# Antibody Fv design against small ribosomal subunit protein uS19

Target, small ribosomal subunit protein uS19: MARAVWKGPFVDPSLLKKIGKLKDQSTKKPIKTWARNSTITPDFVGISFLIHNGKKFIPITISDEMVGHKLGEFAPTRQFAGHTPADKKAAAEKTPASKPGEKK

Starting Fv, with heavy chain (HC) and light chain (LC) each numbered sequentially: VH: QVQLVQSGAEMKKPGASVKVSCKASGYTFTKNLIHWVRQAPGQGLEWMGWIGPLYGKTNYAQKFQDWVTMTRDTSINTAYMELRLRSDDTAVYYCARQNLGGPFAYIDDWGQGTLVTVSS VL: DIQMTQSPSFLSASVGDRVTITCRASQGLEEFFAWYQQKPGKAPKLLIYAIDDLQRGVPSRFGGSGSGTEFTLTISSLQPEDFATYYCQQLFQYPWTFGPGTKVEIK

All structures and binding outcomes here come from computation, and none has been measured.

Variant 1. Changing HC leucine 54 to arginine and LC alanine 50 to threonine boosts predicted affinity for the target over the starting design. The starting Fv has no reliable placement on the target, so there are no old contacts to compare. In the variant, HC Arg54 in CDR-H2 lies against target Asp64 and forms a hydrogen bond with it that involves the backbone. LC Thr50 in CDR-L2 makes no lasting contact. A positive residue beside an acidic one is a plausible source of the gain, although no salt bridge appears and neither substitution is tested alone. This variant becomes the running best.

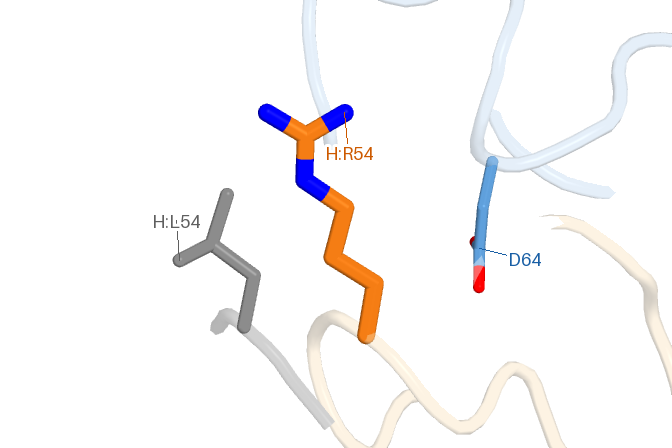
HC leucine 54 to arginine beside target Asp64, with the old side chain in gray, the new one in orange and target residues in blue. Throughout, dashed lines are the polar contacts of just the one model drawn; the text follows the consensus of the predictions, so the two can differ.

Variant 2. With LC phenylalanine 32 to leucine and LC arginine 56 to glycine, the modelled complex seems more loosely bound. In the running best, LC Phe32 in CDR-L1 rests on target Pro30, Ser48, Leu50 and Pro59, a mostly nonpolar patch, while LC Arg56 in CDR-L2 has no regular partner. The variant cannot be placed with confidence. The contacts make position 32 the likelier cause, and both substitutions are dropped.

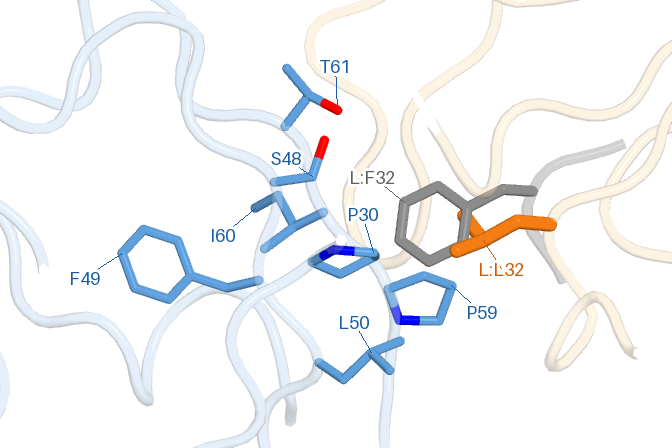
LC phenylalanine 32 to leucine, shown with target residues including Pro30, Ser48, Leu50 and Pro59.

Variant 3. HC tyrosine 55 to alanine plus HC proline 103 to tyrosine, against the running best: weaker in the prediction. HC Tyr55 in CDR-H2 covers target Pro42 and Val67, and HC Pro103 in CDR-H3 only grazes target Ile60, Thr61 and Phe74. After the change, no dependable binding arrangement emerges. Alanine gives up the ring that covers those nonpolar side chains, while replacing proline with tyrosine adds bulk and frees the loop backbone. Either could be responsible, and neither is kept.

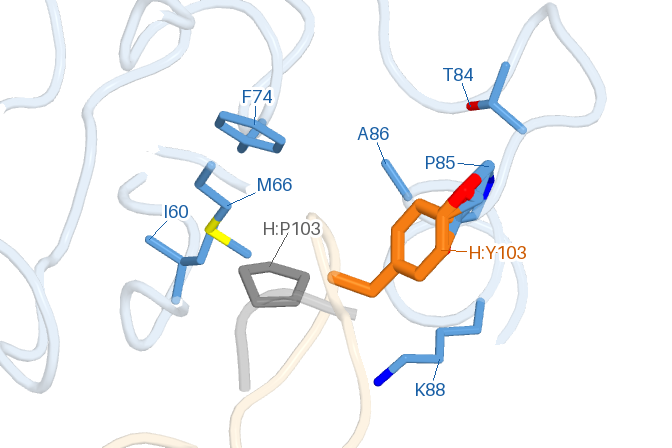
HC proline 103 to tyrosine, shown with target residues including Ile60, Met66 and Phe74.

Variant 4. For LC tyrosine 49 to phenylalanine with LC phenylalanine 92 to leucine, the takeaway is that predicted binding deteriorates sharply. LC Tyr49 is a framework residue without a consistent target contact, whereas LC Phe92 in CDR-L3 sits against target Pro30. The variant's position on the target is uncertain. Aromatic faces pair well with proline rings, so losing that pairing may matter more than losing the hydroxyl at position 49. The running best stands.

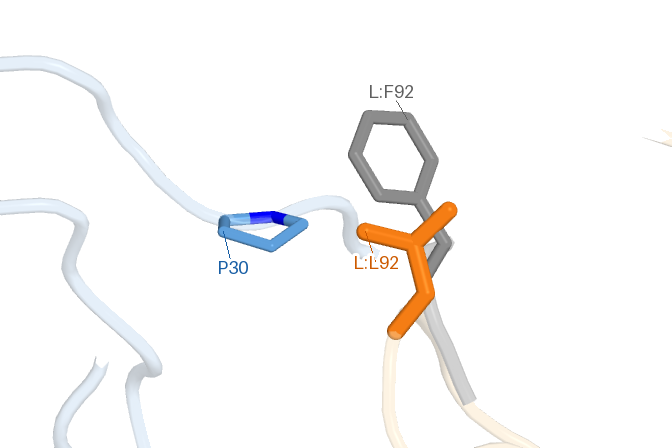
LC phenylalanine 92 to leucine next to target Pro30.

Variant 5. Combining HC glycine 26 to asparagine with LC phenylalanine 92 to leucine presumably makes the binder far inferior to the running best in predicted binding. HC Gly26 in CDR-H1 does not engage the target, and again the model finds no convincing replacement for the arrangement that puts LC Phe92 on target Pro30. The large losses here and in variant 4 share LC Leu92, which points to that substitution, though it is never tested by itself. This pair is also discarded.

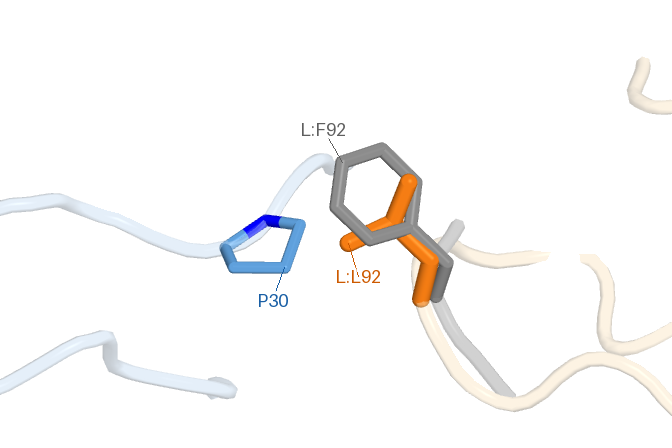
LC phenylalanine 92 to leucine next to target Pro30, with the variant laid onto the earlier design's pose.

Variant 6. Of the running best and the variant carrying HC tyrosine 106 to aspartate and LC tyrosine 49 to aspartate, neither is predicted to be the better binder. HC position 106 in CDR-H3 and LC position 49 lack stable target contacts both before and after. The Fv shifts, and HC Leu33 comes to rest on target Ser63. Trading these rings for negative charges seems tolerable because neither ring holds the target, but it brings no clear benefit and is not carried forward.

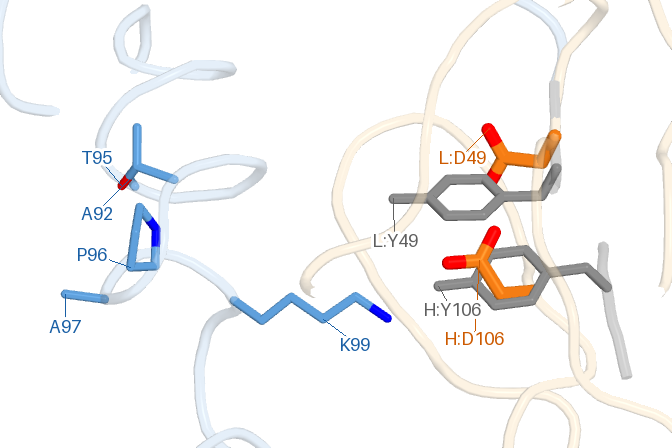
LC tyrosine 49 to aspartate and HC tyrosine 106 to aspartate, shown with target Ala92, Thr95, Pro96, Ala97 and Lys99.

Variant 7. On its own, LC phenylalanine 32 to leucine compromises predicted affinity for the target. The contacts of LC Phe32 with target Pro30, Ser48, Leu50 and Pro59 give way to a complex with no well-defined arrangement. This isolates one half of variant 2 and shows that it is enough to cause a loss. Leucine is also hydrophobic, so the problem is probably shape or reach: its short, branched side chain may fit this surface poorly. The running best keeps LC Phe32.

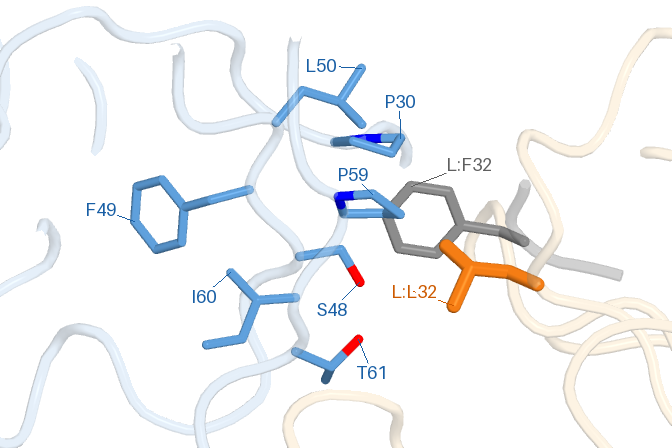
LC phenylalanine 32 to leucine as a single substitution, with target residues including Pro30, Ser48, Leu50 and Pro59.

Variant 8. With LC tyrosine 94 to leucine, the predicted complex seems less tightly held. LC Tyr94 in CDR-L3 lies along target Lys28 and Gly46 and hydrogen bonds to the backbone of target Gly46. With leucine, the Fv has no trustworthy placement. Glycine leaves the target backbone accessible, and tyrosine can both cover it and reach it with a hydroxyl. Leucine has neither the flat ring nor the polar tip, which likely explains the loss. It is not adopted.

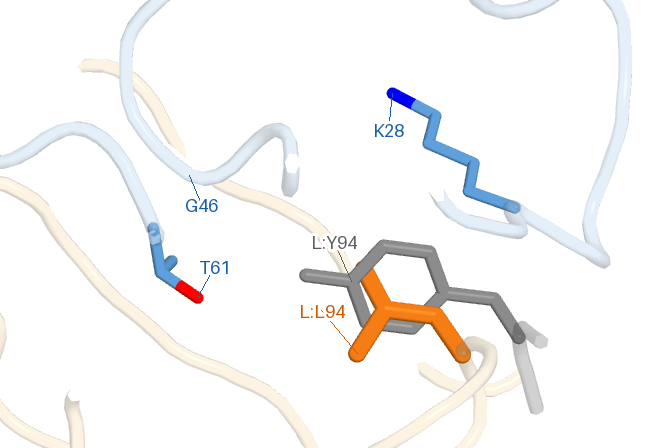
LC tyrosine 94 to leucine, shown with target Lys28, Gly46 and Thr61.

Variant 9. HC glycine 101 to glutamine plus LC glutamine 55 to valine, against the running best: about equivalent in predicted binding. Neither HC position 101 in CDR-H3 nor LC position 55 in CDR-L2 has a persistent target contact with its old or new residue. The binder moves, bringing HC Leu100 against target Met66, but this yields no net gain. Both positions appear to have room for the change, and the running best stays as it is.

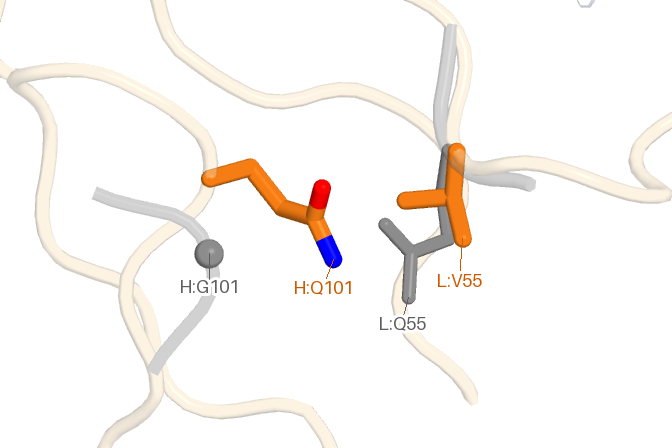
HC glycine 101 to glutamine and LC glutamine 55 to valine, with the old binder laid onto the new pose and no target residue near enough to draw.

Variant 10. For HC tyrosine 106 to glycine, the takeaway is that predicted binding improves. Neither residue makes a steady contact from this CDR-H3 position. The Fv repositions, and HC Phe104 loses its contact with target Pro59, as does HC Ala105 with target Thr61. The contacts therefore do not explain the gain. Glycine may let the loop take a more favorable shape; simply removing the ring may not be enough, since aspartate here brought no gain in the paired change of variant 6. This variant becomes the running best.

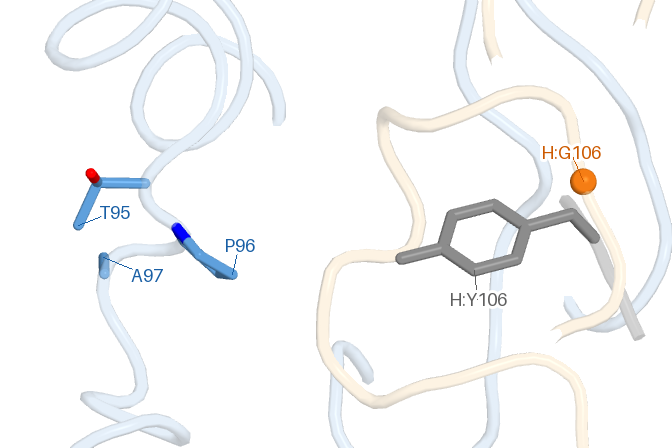
HC tyrosine 106 to glycine, shown with target Thr95, Pro96 and Ala97.

Variant 11. HC glycine 52 to glutamate together with HC asparagine 59 to aspartate is expected to leave the binder far inferior to the running best. Both positions are in CDR-H2, where HC Gly52 just brushes target Asp64 and HC Asn59 has no firm contact. The variant does not settle into a credible pose. Glutamate would add bulk and negative charge close to target Asp64, so crowding or repulsion is a reasonable guess, but the aspartate could contribute too. Neither substitution is kept.

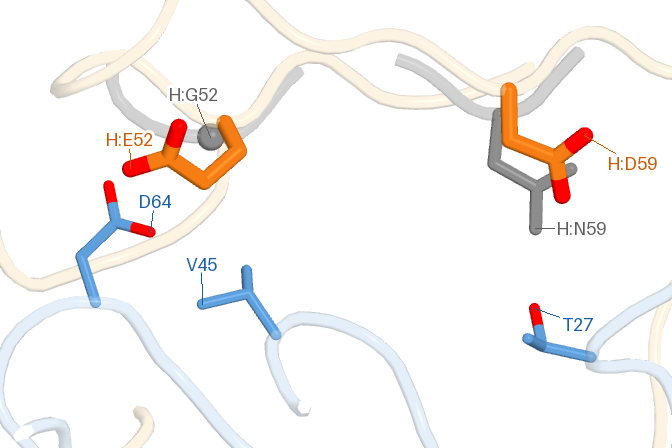
HC glycine 52 to glutamate and HC asparagine 59 to aspartate, with target Thr27, Val45 and Asp64 and the variant laid onto the earlier design's pose.

Variant 12. Of the running best and the variant with HC tryptophan 50 to tyrosine and HC leucine 100 to serine, the better predicted binder is the variant, by a wide margin. HC Trp50 in CDR-H2 lies on target Val45 and Gly46; tyrosine stays on target Gly46 and adds a hydrogen bond to the backbone of target Val45. In CDR-H3, HC Leu100 merely presses against target Glu65, whereas serine hydrogen bonds to it. Each substitution thus offers a hydroxyl to a polar group, which plausibly helps, though their effects cannot be separated. As the Fv shifts, HC Leu33 meets target Gly46 and HC Tyr55 gains a backbone hydrogen bond with target Asp64. HC Lys57 trades its hydrogen bonds to the backbone of target Asp43 and Val45 for contact with target Pro42. Both substitutions enter the running best.

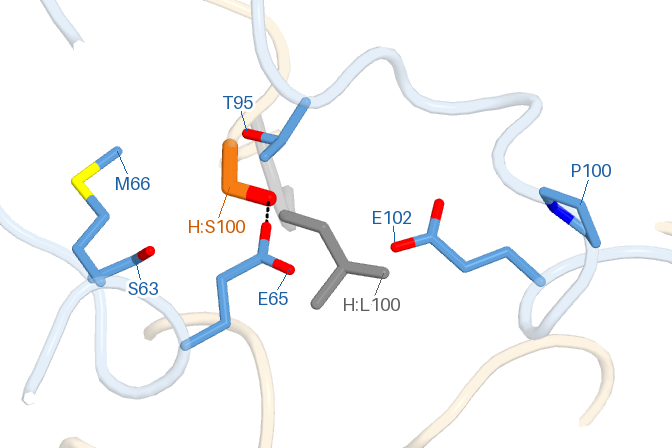
HC leucine 100 to serine, shown with target residues including Ser63, Glu65 and Met66.

Variant 13. Changing HC tyrosine 55 to tryptophan and HC asparagine 59 to glycine lowers computed affinity for the target. Tryptophan still covers target Pro42, Asp64 and Val67 but lacks the backbone hydrogen bond that HC Tyr55 makes with target Asp64. HC Asn59 hydrogen bonds to target Lys28 in the running best, and glycine cannot replace that link. The binder also moves: HC Leu33 gains contact with target Ser63, but hydrogen bonds from HC Lys31 to target Asp64 and from LC Gln27 to target Lys29 disappear. The loss probably reflects these missing polar links, without singling out either substitution. Both are dropped.

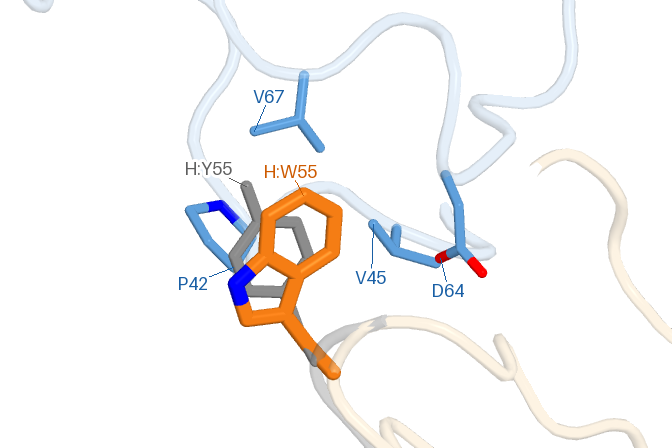
HC tyrosine 55 to tryptophan, shown with target Pro42, Val45, Asp64 and Val67.

Variant 14. With HC lysine 31 to aspartate and LC phenylalanine 32 to methionine, the modelled complex seems more tightly bound. In CDR-H1, HC Asp31 keeps the lysine's backbone-to-backbone hydrogen bonds with target Asp64 and Glu65 and still lies against target Glu65, despite now sharing its charge. LC Met32 touches only target Pro59 of the patch that phenylalanine covers. These local changes do not account for the gain. It may come from the accompanying shift, in which HC Tyr50 hydrogen bonds to the backbone of target Gly46 and framework HC Gln62 reaches target Ser26, although LC Gln27 loses its bond to target Lys29. Long, flexible methionine may adapt where branched leucine does not, but it is never tested alone. This variant becomes the running best.

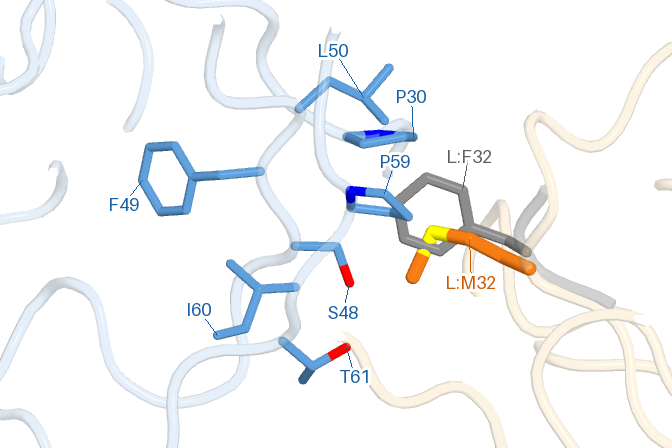
LC phenylalanine 32 to methionine, shown with target residues including Pro30, Ser48, Leu50 and Pro59.

Variant 15. HC asparagine 99 to valine plus HC glycine 101 to threonine, against the running best: roughly equivalent, as predicted binding goes. In CDR-H3, HC position 99 has no lasting target contact with either residue. HC Gly101 skims target Met66, and after a shift in pose the threonine skims target Lys88 instead. Such marginal contacts probably contribute little, in keeping with the tolerance at position 101 in variant 9. The pair is not carried forward.

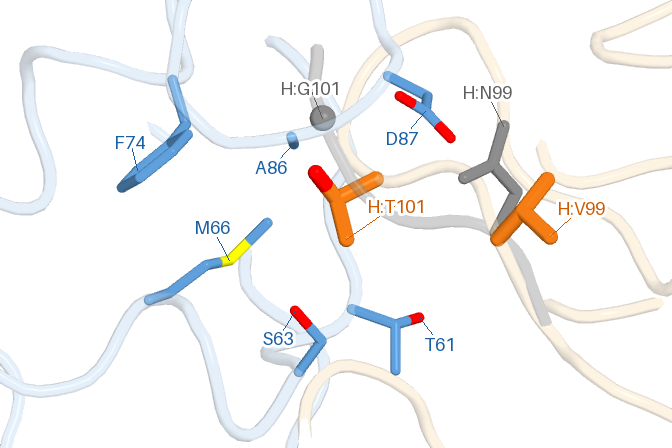
HC glycine 101 to threonine and HC asparagine 99 to valine, with target residues including Ser63, Met66 and Asp87 and the old binder laid onto the new pose.

Variant 16. For LC tryptophan 96 to threonine, the takeaway is that predicted binding holds steady. LC Trp96 in CDR-L3 makes only glancing contact with target Thr61, and the smaller threonine makes no consistent contact as the pose adjusts. Despite its size, the tryptophan seems to add little to this interface. The running best retains it.

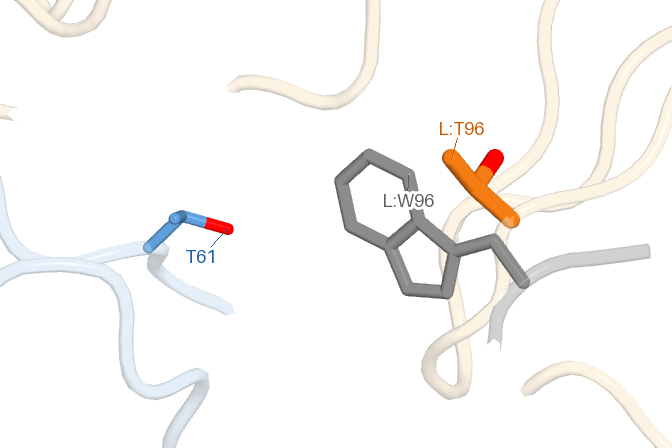
LC tryptophan 96 to threonine near target Thr61.

The best design overall is variant 14, which is predicted to bind far better than the start and has a confidently modelled interface. It carries HC Asp31, Tyr50, Arg54, Ser100 and Gly106 with LC Met32 and Thr50.

Final sequence: VH: QVQLVQSGAEMKKPGASVKVSCKASGYTFTDNLIHWVRQAPGQGLEWMGYIGPRYGKTNYAQKFQDWVTMTRDTSINTAYMELRLRSDDTAVYYCARQNSGGPFAGIDDWGQGTLVTVSS VL: DIQMTQSPSFLSASVGDRVTITCRASQGLEEMFAWYQQKPGKAPKLLIYTIDDLQRGVPSRFGGSGSGTEFTLTISSLQPEDFATYYCQQLFQYPWTFGPGTKVEIK

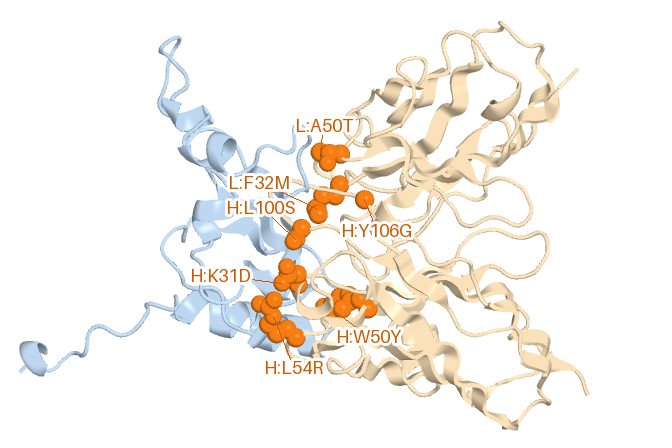
The whole final complex, with the target in pale blue, the binder in pale orange and side chains that differ from the start as orange spheres.

For this target, the predictions favor hydrogen bonds around its acidic Asp64 and Glu65. HC Asp31, Arg54 and Tyr55 provide links involving the backbone, and HC Ser100 offers a small polar side chain to target Glu65. Nearby, they favor tyrosine at HC 55 over target Pro42 and Val67, and HC Lys57 forms a salt bridge with target Asp43. The exposed backbone at target Gly46 suits tyrosines at HC 50 and LC 94, with HC Leu33 alongside, while target Lys28 is held by LC Tyr94 and the polar HC Asn59.

On the nonpolar surfaces, the predictions favor an aromatic ring at LC 92 against target Pro30 and methionine or phenylalanine at LC 32 against target Pro59, with HC Pro103 resting on target Ile58. Glycine is preferred at HC 106, although it has no steady contact. The substitutions to avoid are leucine at LC 32 or 94 and, on evidence from paired changes only, leucine at LC 92, glutamate at HC 52, alanine or tryptophan at HC 55, and tyrosine at HC 103, along with aspartate or glycine at HC 59. The tolerated changes at HC 99 and 101 and LC 49, 55 and 96 offer no predicted gain.